# Fitting a nanobody to Streptomyces superoxide dismutase

How does a binder cover a greasy surface without stranding the polar groups beside it? At this site on Streptomyces superoxide dismutase, a leucine-rich helix lies next to strands bearing aromatic rings, histidines and an asparagine. Burying hydrocarbon is generally favorable, but a polar group that loses its water needs a new partner.

The target sequence, which may be one domain of the protein: MYVVNLHPDPAHGRWAGDVGAALWGAVRSRHGVEHIYAQPAPSGAAVLFLCQPTLADAERAADDVLARCPARFTRGSVVPLTMLVELLAYESNPW

The starting binder, a nanobody of 120 residues: EVQLLESGGGEVQPGGSLRLSCAASGFTISDALMSWYRQAPGKQREWVSVIISPSITHYAESVKGRFTISRDNAKNTLYLQMSSLRAEDTAVYYCAKISFDGDLITPSYWGQGTLVTVKP

Computed backbone of the complex, before any changes:
């Protein structure tokens, strides 16, 4: 399982509609998208959860979803879900 | 305004069960990454569980097989079903909303906590 942050591409303006719906419309079964968190305007950011066997496969799947999506995004690094869980477990107090 | 309100804590005997609830307001719980943490007296806060989707959940090793995280989207509520409780589970339990900020993931909002006491 892999995770990737999606940021709205400022060069293409904001998507006027539901970002989550646009992303789901771009998804195909081959992509292995398990879940999408999508933030409403003005953020318009999103997070994809990808069930893929390798990092390279997850990167290809993410790039294909973005190429098919009418809402324009740039993406961060694709990381294993285990790294996200480790960050949550290391969440220490200072708040 | 984001608010998280934990409830369901109390005193229980070893081997007993409790169900914790976290009522969320100011956001839709299914649009967020939700987690449980706990803090025992004199100890640092520790992560307990996270729910990413109904089919993707993770647990700390110390609670695996005994605790179940879930949510009810219609009630906008997060749950922690605790069973086979032990003395070391005694703690204040907190729910947390996890925010994404660029490539960072941090707990951004916390509830007030609910106390679970497992009597010896």
């Amino acid at each position: 399982m892999y995770v990737v942050n999606l940021h709205p591409d400022p060069a293409h303006g904001r998507w006027a509609g539901d970002v989550g719906a646009a992303l789901w419309g771009a998804v195909r079964s081959r992509h292995g998208v398990e879940h999408i968190y999508a933030q409403p305007a003005p953020s318009g950011a999103a997070v994809l959860f990808l069930c893929q066997p390798t990092l390279a496969d997850a990167e290809r799947a993410a790039d294909d979803v973005l190429a098919r999506c009418p809402a324009r995004f740039t993406r961060g690094s694709v990381v294993p879900l285990t790294m996200l869980v480790e960050l949550l477990a290391y969440e220490s107090n200072p708040w | 305004e984001v608010q998280l309100l934990e409830s369901g804590g109390g005193e229980v005997q070893p081997g007993g069960s409790l169900r914790l609830s976290c009522a969320a307001s100011g956001f839709t719980i299914s649009d967020a990454l939700m987690s449980w943490y706990r803090q025992a007296p004199g100890k640092q806060r520790e992560w307990v569980s996270v729910i990413i989707s109904p089919s993707i959940t993770h647990y700390a090793e110390s609670v695996k097989g005994r605790f179940t995280i879930s949510r009810d989207n219609a009630k906008n509520t997060l749950y922690l079903q605790m069973s086979s409780l032990r003395a070391e589970d005694t703690a204040v339990y907190y729910c947390a909303k996890i925010s994404f900020d660029g490539d960072l993931i941090t707990p951004s909002y916390w509830g007030q906590g609910t106390l679970v006491t497992v009597k010896p």

All structures and outcomes here are computed predictions, untested by experiment. Numbering runs sequentially along each chain rather than following an antibody scheme. The nanobody meets the target with its framework and its loops, CDR1, CDR2 and CDR3, and each mutant is built on the best design so far and compared with it.

## CDR2 and CDR3 against the strands

The first mutant has S to P at position 53 and T to N at position 106. Predicted affinity worsens sharply. Binder S53, in CDR2, rests against target H35, while T106 in CDR3 only grazes target E91. The mutant cannot be placed reliably, so its contacts are unknown. Proline may distort CDR2 by restricting the backbone, but neither substitution is tested alone. Both are dropped.

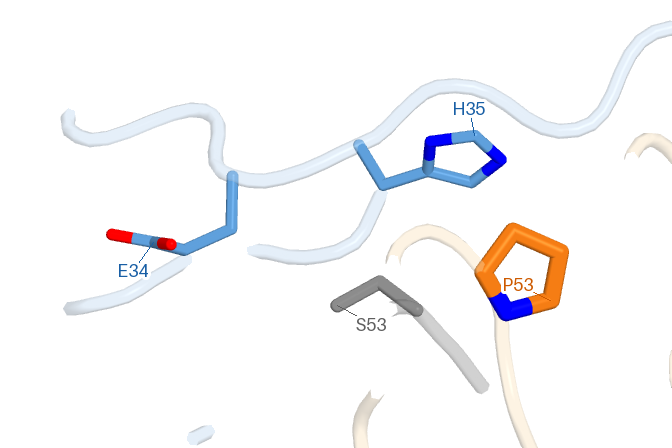
S to P at position 53 near target E34 and H35, with the old side chain gray, the new one orange and target residues blue. Dashes in these pictures mark polar contacts in a single prediction; only those that persist from model to model count as bonds in the text.

With I to F at position 56 and I to W at position 105, the modelled complex holds about as well as before. Binder F56 keeps the contact with target M1 and adds E34 and L81. Binder W105 still meets target L84 and also reaches V3 and V47. Touching more of the target brings no evident net gain, and the starting design stays.

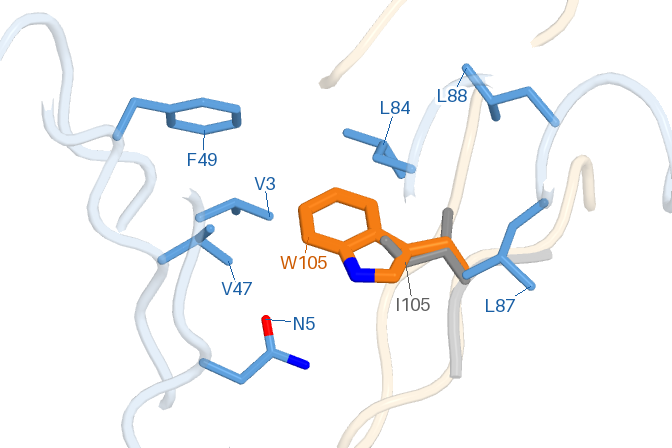
I to W at position 105, with target V3, V47, L84 and neighboring residues.

Carrying S to W at position 30 and F to Y at position 100, the nanobody is about unchanged in predicted binding. Where binder S30 skims target H35 and Y37, W30 lies against H35 and hydrogen-bonds to it through the backbone. Binder Y100 keeps target V47 but exchanges Y37 for V3, N5 and L84. Binder S53 trades target H35 for a hydrogen bond to E34, and binder P107 leaves target E91. Gains and losses may cancel, and neither substitution is kept.

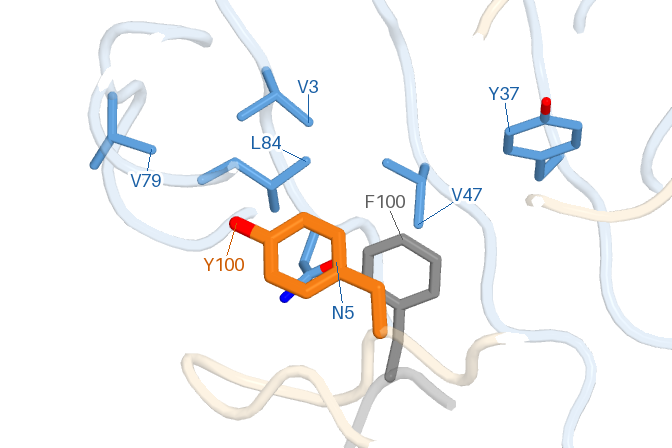
F to Y at position 100, among target V3, N5, Y37, V47, V79 and L84.

Next comes S to D at position 99. Predicted affinity is maintained. Neither side chain holds a steady contact with the target, although binder I105 now reaches target L88. The carboxylate seems to find no partner in this setting, and it is not retained.

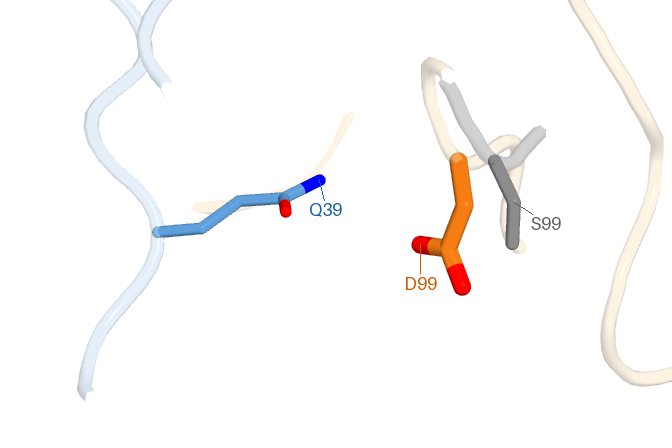
S to D at position 99, beside target Q39.

After F to M at position 100, the complex is predicted to stay about as strong. Binder F100 lies against target Y37 and V47, whereas methionine keeps only V47, and binder P107 loses target E91. A flexible nonpolar chain can apparently stand in for the ring, but without an advantage F100 remains.

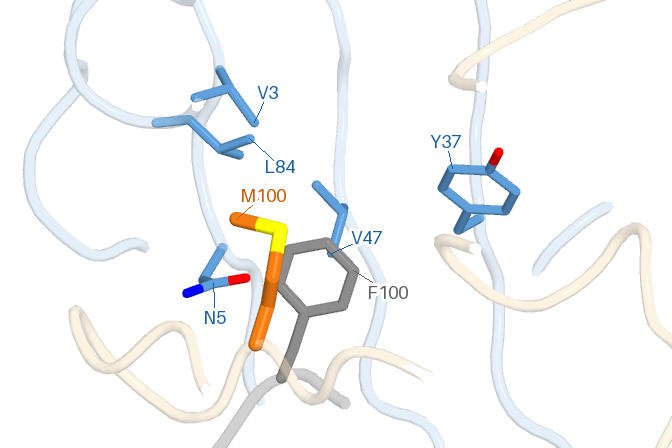
F to M at position 100, with target V3, N5, Y37, V47 and L84.

Bearing I to Y at position 52 and F to V at position 100, the nanobody is impaired in predicted binding. Binder I52 sits against target F49 and L81, with a backbone hydrogen bond to target Y37. No dependable pose emerges for the mutant. Tyrosine may be too bulky here, or valine too short to replace F100 against target Y37 and V47. The pair is discarded.

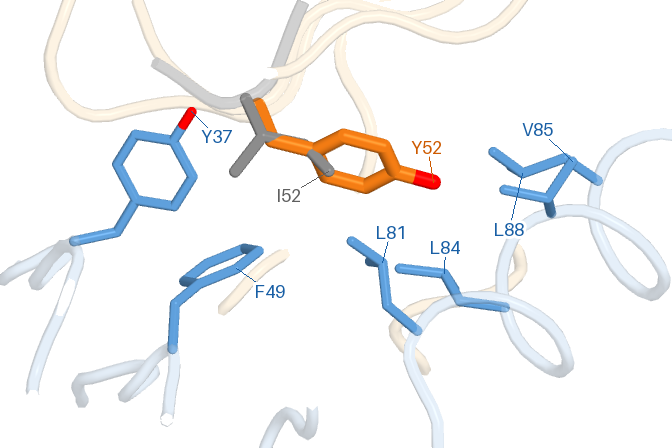
I to Y at position 52, with target Y37, F49, L81 and nearby helix residues.

## The helix face and its borders

This mutant combines I to L at position 52 with I to P at position 105. Predicted affinity improves. Leucine preserves the contacts with target Y37, F49 and L81. Binder I105 meets only target L84, but P105 spreads across L84, L87 and L88. Elsewhere, binder D103 gains a hydrogen bond to target H7, and binder H58 loses target L81. Proline's compact ring may fit the leucines while steadying CDR3, though its effect is not isolated. Both substitutions enter the best design so far.

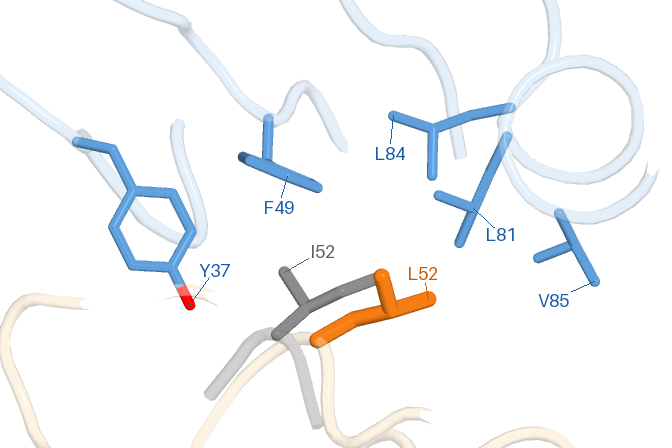
I to L at position 52, with target Y37, F49, L81, L84 and V85.

Owing to A to F at position 32 and H to F at position 58, the modelled complex weakens. Binder A32 only brushes target Y37, whereas F32 meets Q39. Binder F58 adds target L81 to the existing V85 contact. However, binder P105 loses target L87 and L88, and binder D103 loses its bond to target H7, even as hydrogen bonds form elsewhere. The new rings may pull CDR3 out of position, and neither is kept.

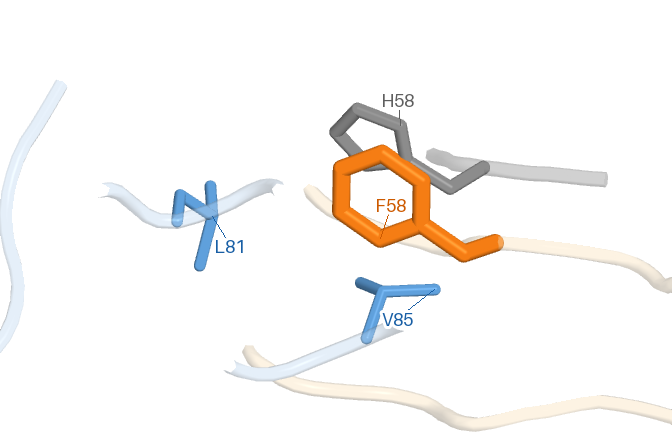
H to F at position 58, beside target L81 and V85.

Carrying G to Y at position 102, the nanobody is expected to bind much as before. The glycine lies just within reach of target N5 and H7, and tyrosine makes no lasting contact. The ring probably points into solvent, and G102 stays.

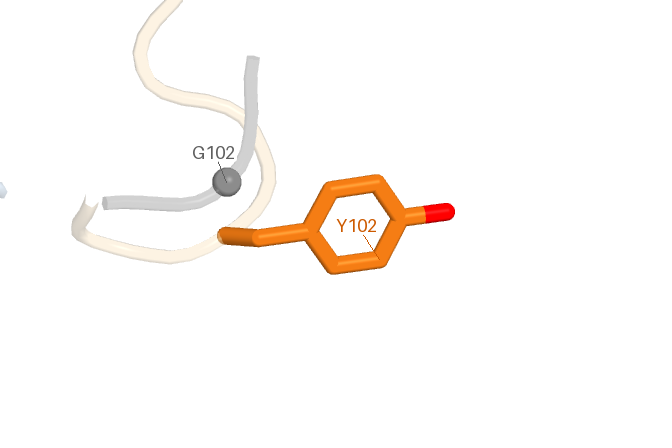
G to Y at position 102, with no target residue close enough to be drawn.

The next substitution is H to R at position 58. Computed affinity improves. Both side chains rest on target V85, while binder L104 gains target L87 and binder D103 loses its hydrogen bond to target H7. Arginine can lay its hydrocarbon stem against a valine and leave its charge in water, but the contacts do not clearly explain the gain. R58 is carried forward.

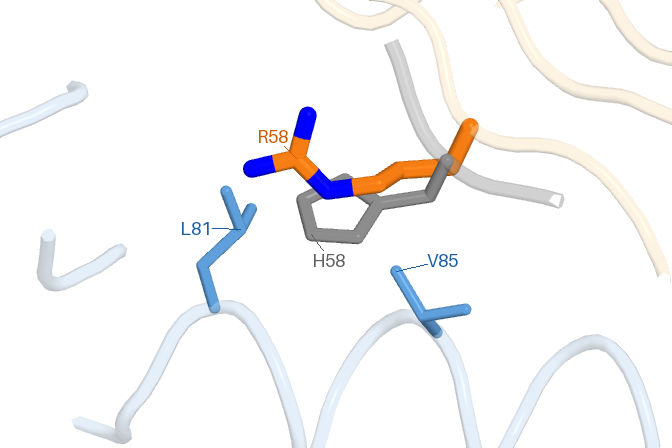
H to R at position 58, beside target L81 and V85.

## Around target H35 and Y37

With I to Y at position 56 and F to Y at position 100, the predicted complex weakens greatly. Binder Y56 keeps target M1 and swaps E34 for L81. Binder Y100 meets target N5, V47 and L84, as F100 does in this design. Further away, binder L33 loses target Y37, and binder D103 loses target G76 and its bond to the S77 backbone. Y100 appeared earlier in a neutral pair, so Y56, the combination or the changed surroundings may be responsible. Both are dropped.

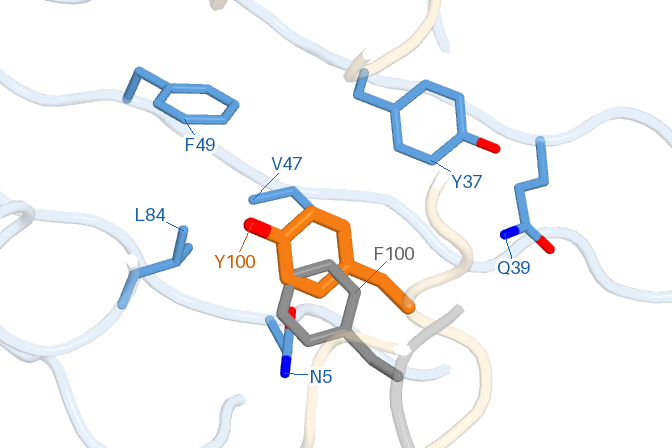
F to Y at position 100, among target N5, Y37, Q39, V47, F49 and L84.

Carrying K to I at position 97 and S to D at position 99, the nanobody improves in predicted binding. Neither original residue engages the target steadily. Now binder D99 hydrogen-bonds to target Y37 and lies against Q39, while binder I97 just grazes target Y37. In CDR1, F27 gains target P40, and binder D31 settles against target H35 with a backbone hydrogen bond. Binder L52 gives up target Y37 and L81, and binder F100 leaves target N5.

D99 alone was neutral in the starting design. Replacing the lysine may free the carboxylate to face the target, although I97 itself or the intervening substitutions could also matter. This becomes the best design so far.

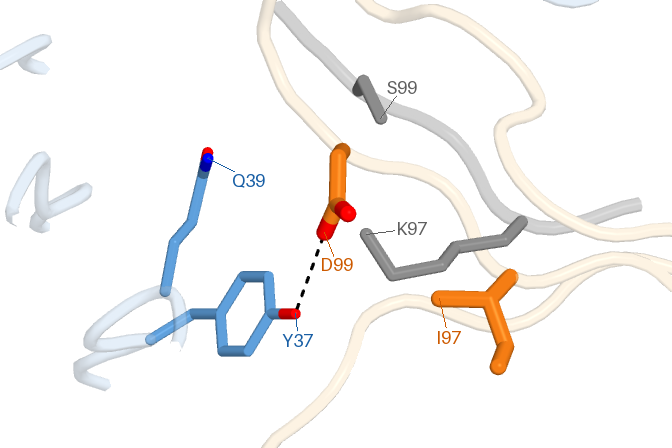
K to I at position 97 and S to D at position 99, with target Y37 and Q39.

Another mutant has L to I at position 52, restoring the starting residue. Predicted affinity improves. Both residues touch target F49 and bond to target H35 through the backbone, but isoleucine also presses against H35. The binder's own Y37, in the framework, gains target E91. Branching nearer the backbone seems to suit this spot, which suggests that the earlier gain with L52 owed more to P105. I52 is kept.

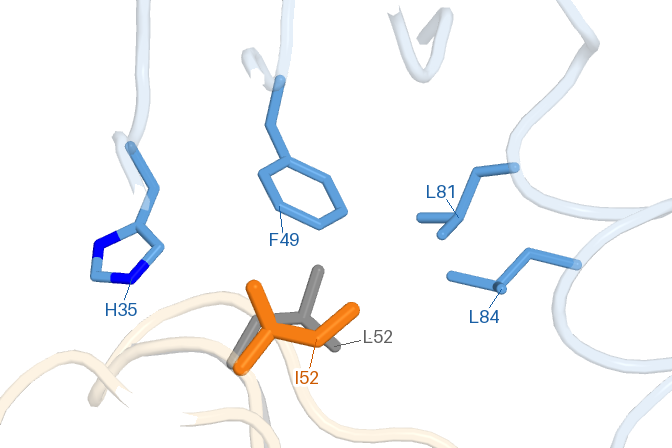
L to I at position 52, with target H35, F49, L81 and L84.

## CDR1 and CDR3 across the site

Following F to G at position 27 and D to R at position 103, the modelled complex weakens. Binder F27 covers target P40, and binder D103 lies against target N5 and S77 while hydrogen-bonding to H7 and to both the side chain and backbone of S77. Neither replacement keeps a steady contact, and gains elsewhere appear not to compensate. Glycine offers no side chain, and arginine cannot accept hydrogen bonds as a carboxylate does, so either could explain the loss. Neither is retained.

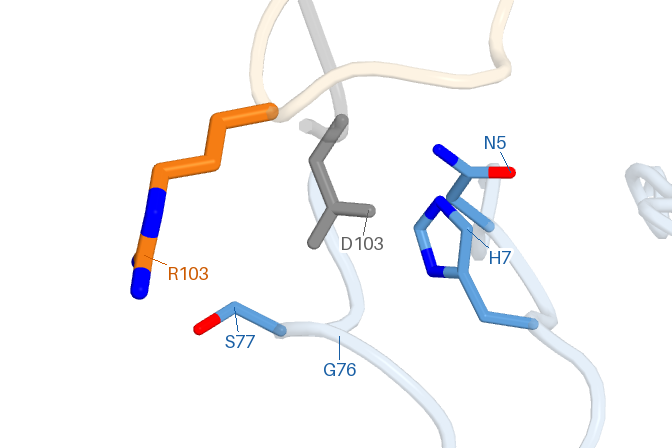
D to R at position 103, with target N5, H7, G76 and S77.

Bearing L to M at position 33 and P to A at position 105, the nanobody is severely impaired in predicted binding. Binder M33 keeps target Y37 and F49 and adds L84, while binder A105 loses that L84 contact but keeps target L87 and L88. The whole nanobody shifts, taking its D31 off target H35 and its A32 off target Y37. Leucine's shape, proline's rigidity or both may set the binding geometry. The best design so far stands.

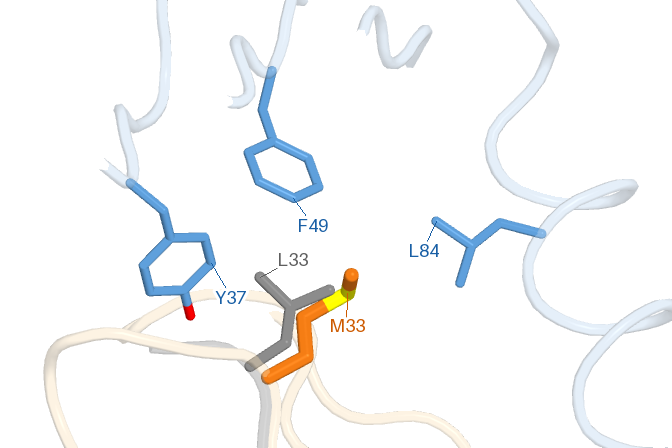
L to M at position 33, with target Y37, F49 and L84.

Now take L to H at position 33 alone. Predicted affinity falls steeply. Leucine nestles against the rings of target Y37 and F49, whereas histidine leaves them and hydrogen-bonds to target N5. The binder again moves, and its D31 and A32 lose the same contacts. A polar ring seems a poor fit for this aromatic patch, even with a new hydrogen bond. L33 stays.

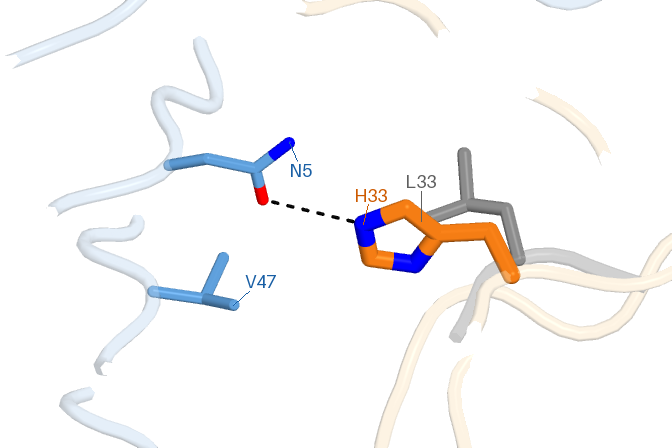
L to H at position 33, with the old binder laid onto the new pose and target N5 and V47 drawn.

Owing to D to S at position 99 and L to G at position 104, the computed complex weakens. Binder S99 lacks the aspartate's hydrogen bond to target Y37 and only skims Q39, while binder G104 cannot cover target L87 as leucine does. Neighboring binder D103 also loses target N5 and H7, perhaps because glycine loosens the loop. The polar and nonpolar losses cannot be separated, and both substitutions are dropped.

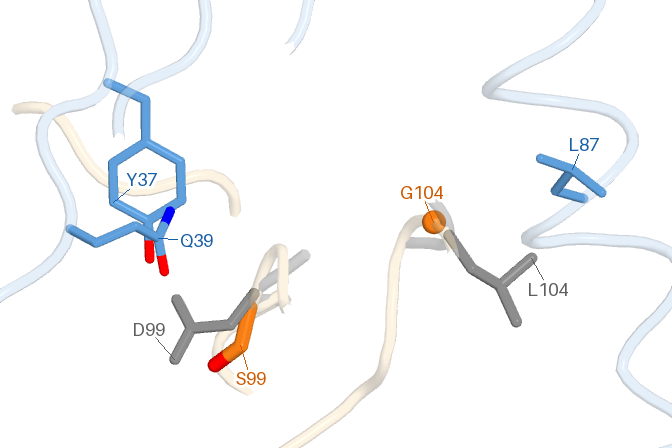
D to S at position 99 and L to G at position 104, with target Y37, Q39 and L87.

## The whole interface

The best design overall: EVQLLESGGGEVQPGGSLRLSCAASGFTISDALMSWYRQAPGKQREWVSVIISPSITRYAESVKGRFTISRDNAKNTLYLQMSSLRAEDTAVYYCAIIDFDGDLPTPSYWGQGTLVTVKP

It differs from the start by H to R at position 58, K to I at position 97, S to D at position 99 and I to P at position 105. Its predicted binding is far better, and its interface is modelled with confidence.

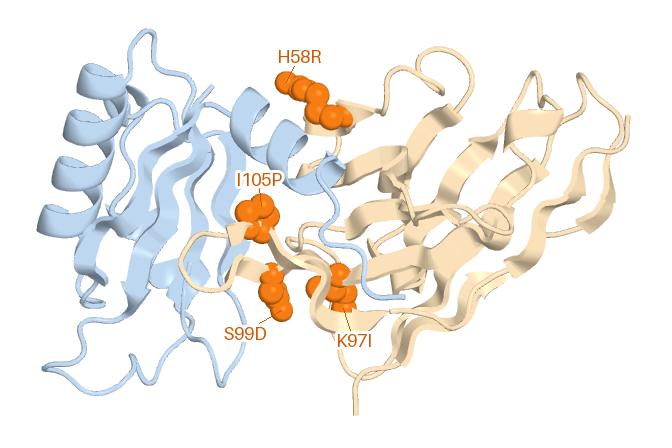
The final complex, with the target pale blue, the binder pale orange and the side chains that differ from the start as orange spheres.

The predictions favor closely fitted nonpolar side chains at the center of this site. Binder L33 against target Y37 and F49, and binder I52 against target H35 and F49, each have support from a single substitution, as does arginine over histidine at position 58 beside target V85. The target helix is covered by binder W47, V50, I98, L104 and P105, although the first three are never varied. Position 100 accepts phenylalanine or, in the starting design, methionine.

For the polar residues nearby, the predictions favor hydrogen-bond acceptors: binder D99, accompanied by I97, for target Y37, and binder D103 for target H7 and S77. That evidence comes from paired substitutions.

They argue most directly against histidine at position 33. Pairs containing P53, Y56, or M33 with A105 also fare very poorly, and pairs that put tyrosine at 52, phenylalanine at 32 and 58, or glycine at 27 or 104 lose ground. No mutant that introduces a larger aromatic side chain improves predicted binding, so shape and well-placed polar partners appear to matter more here than bulk.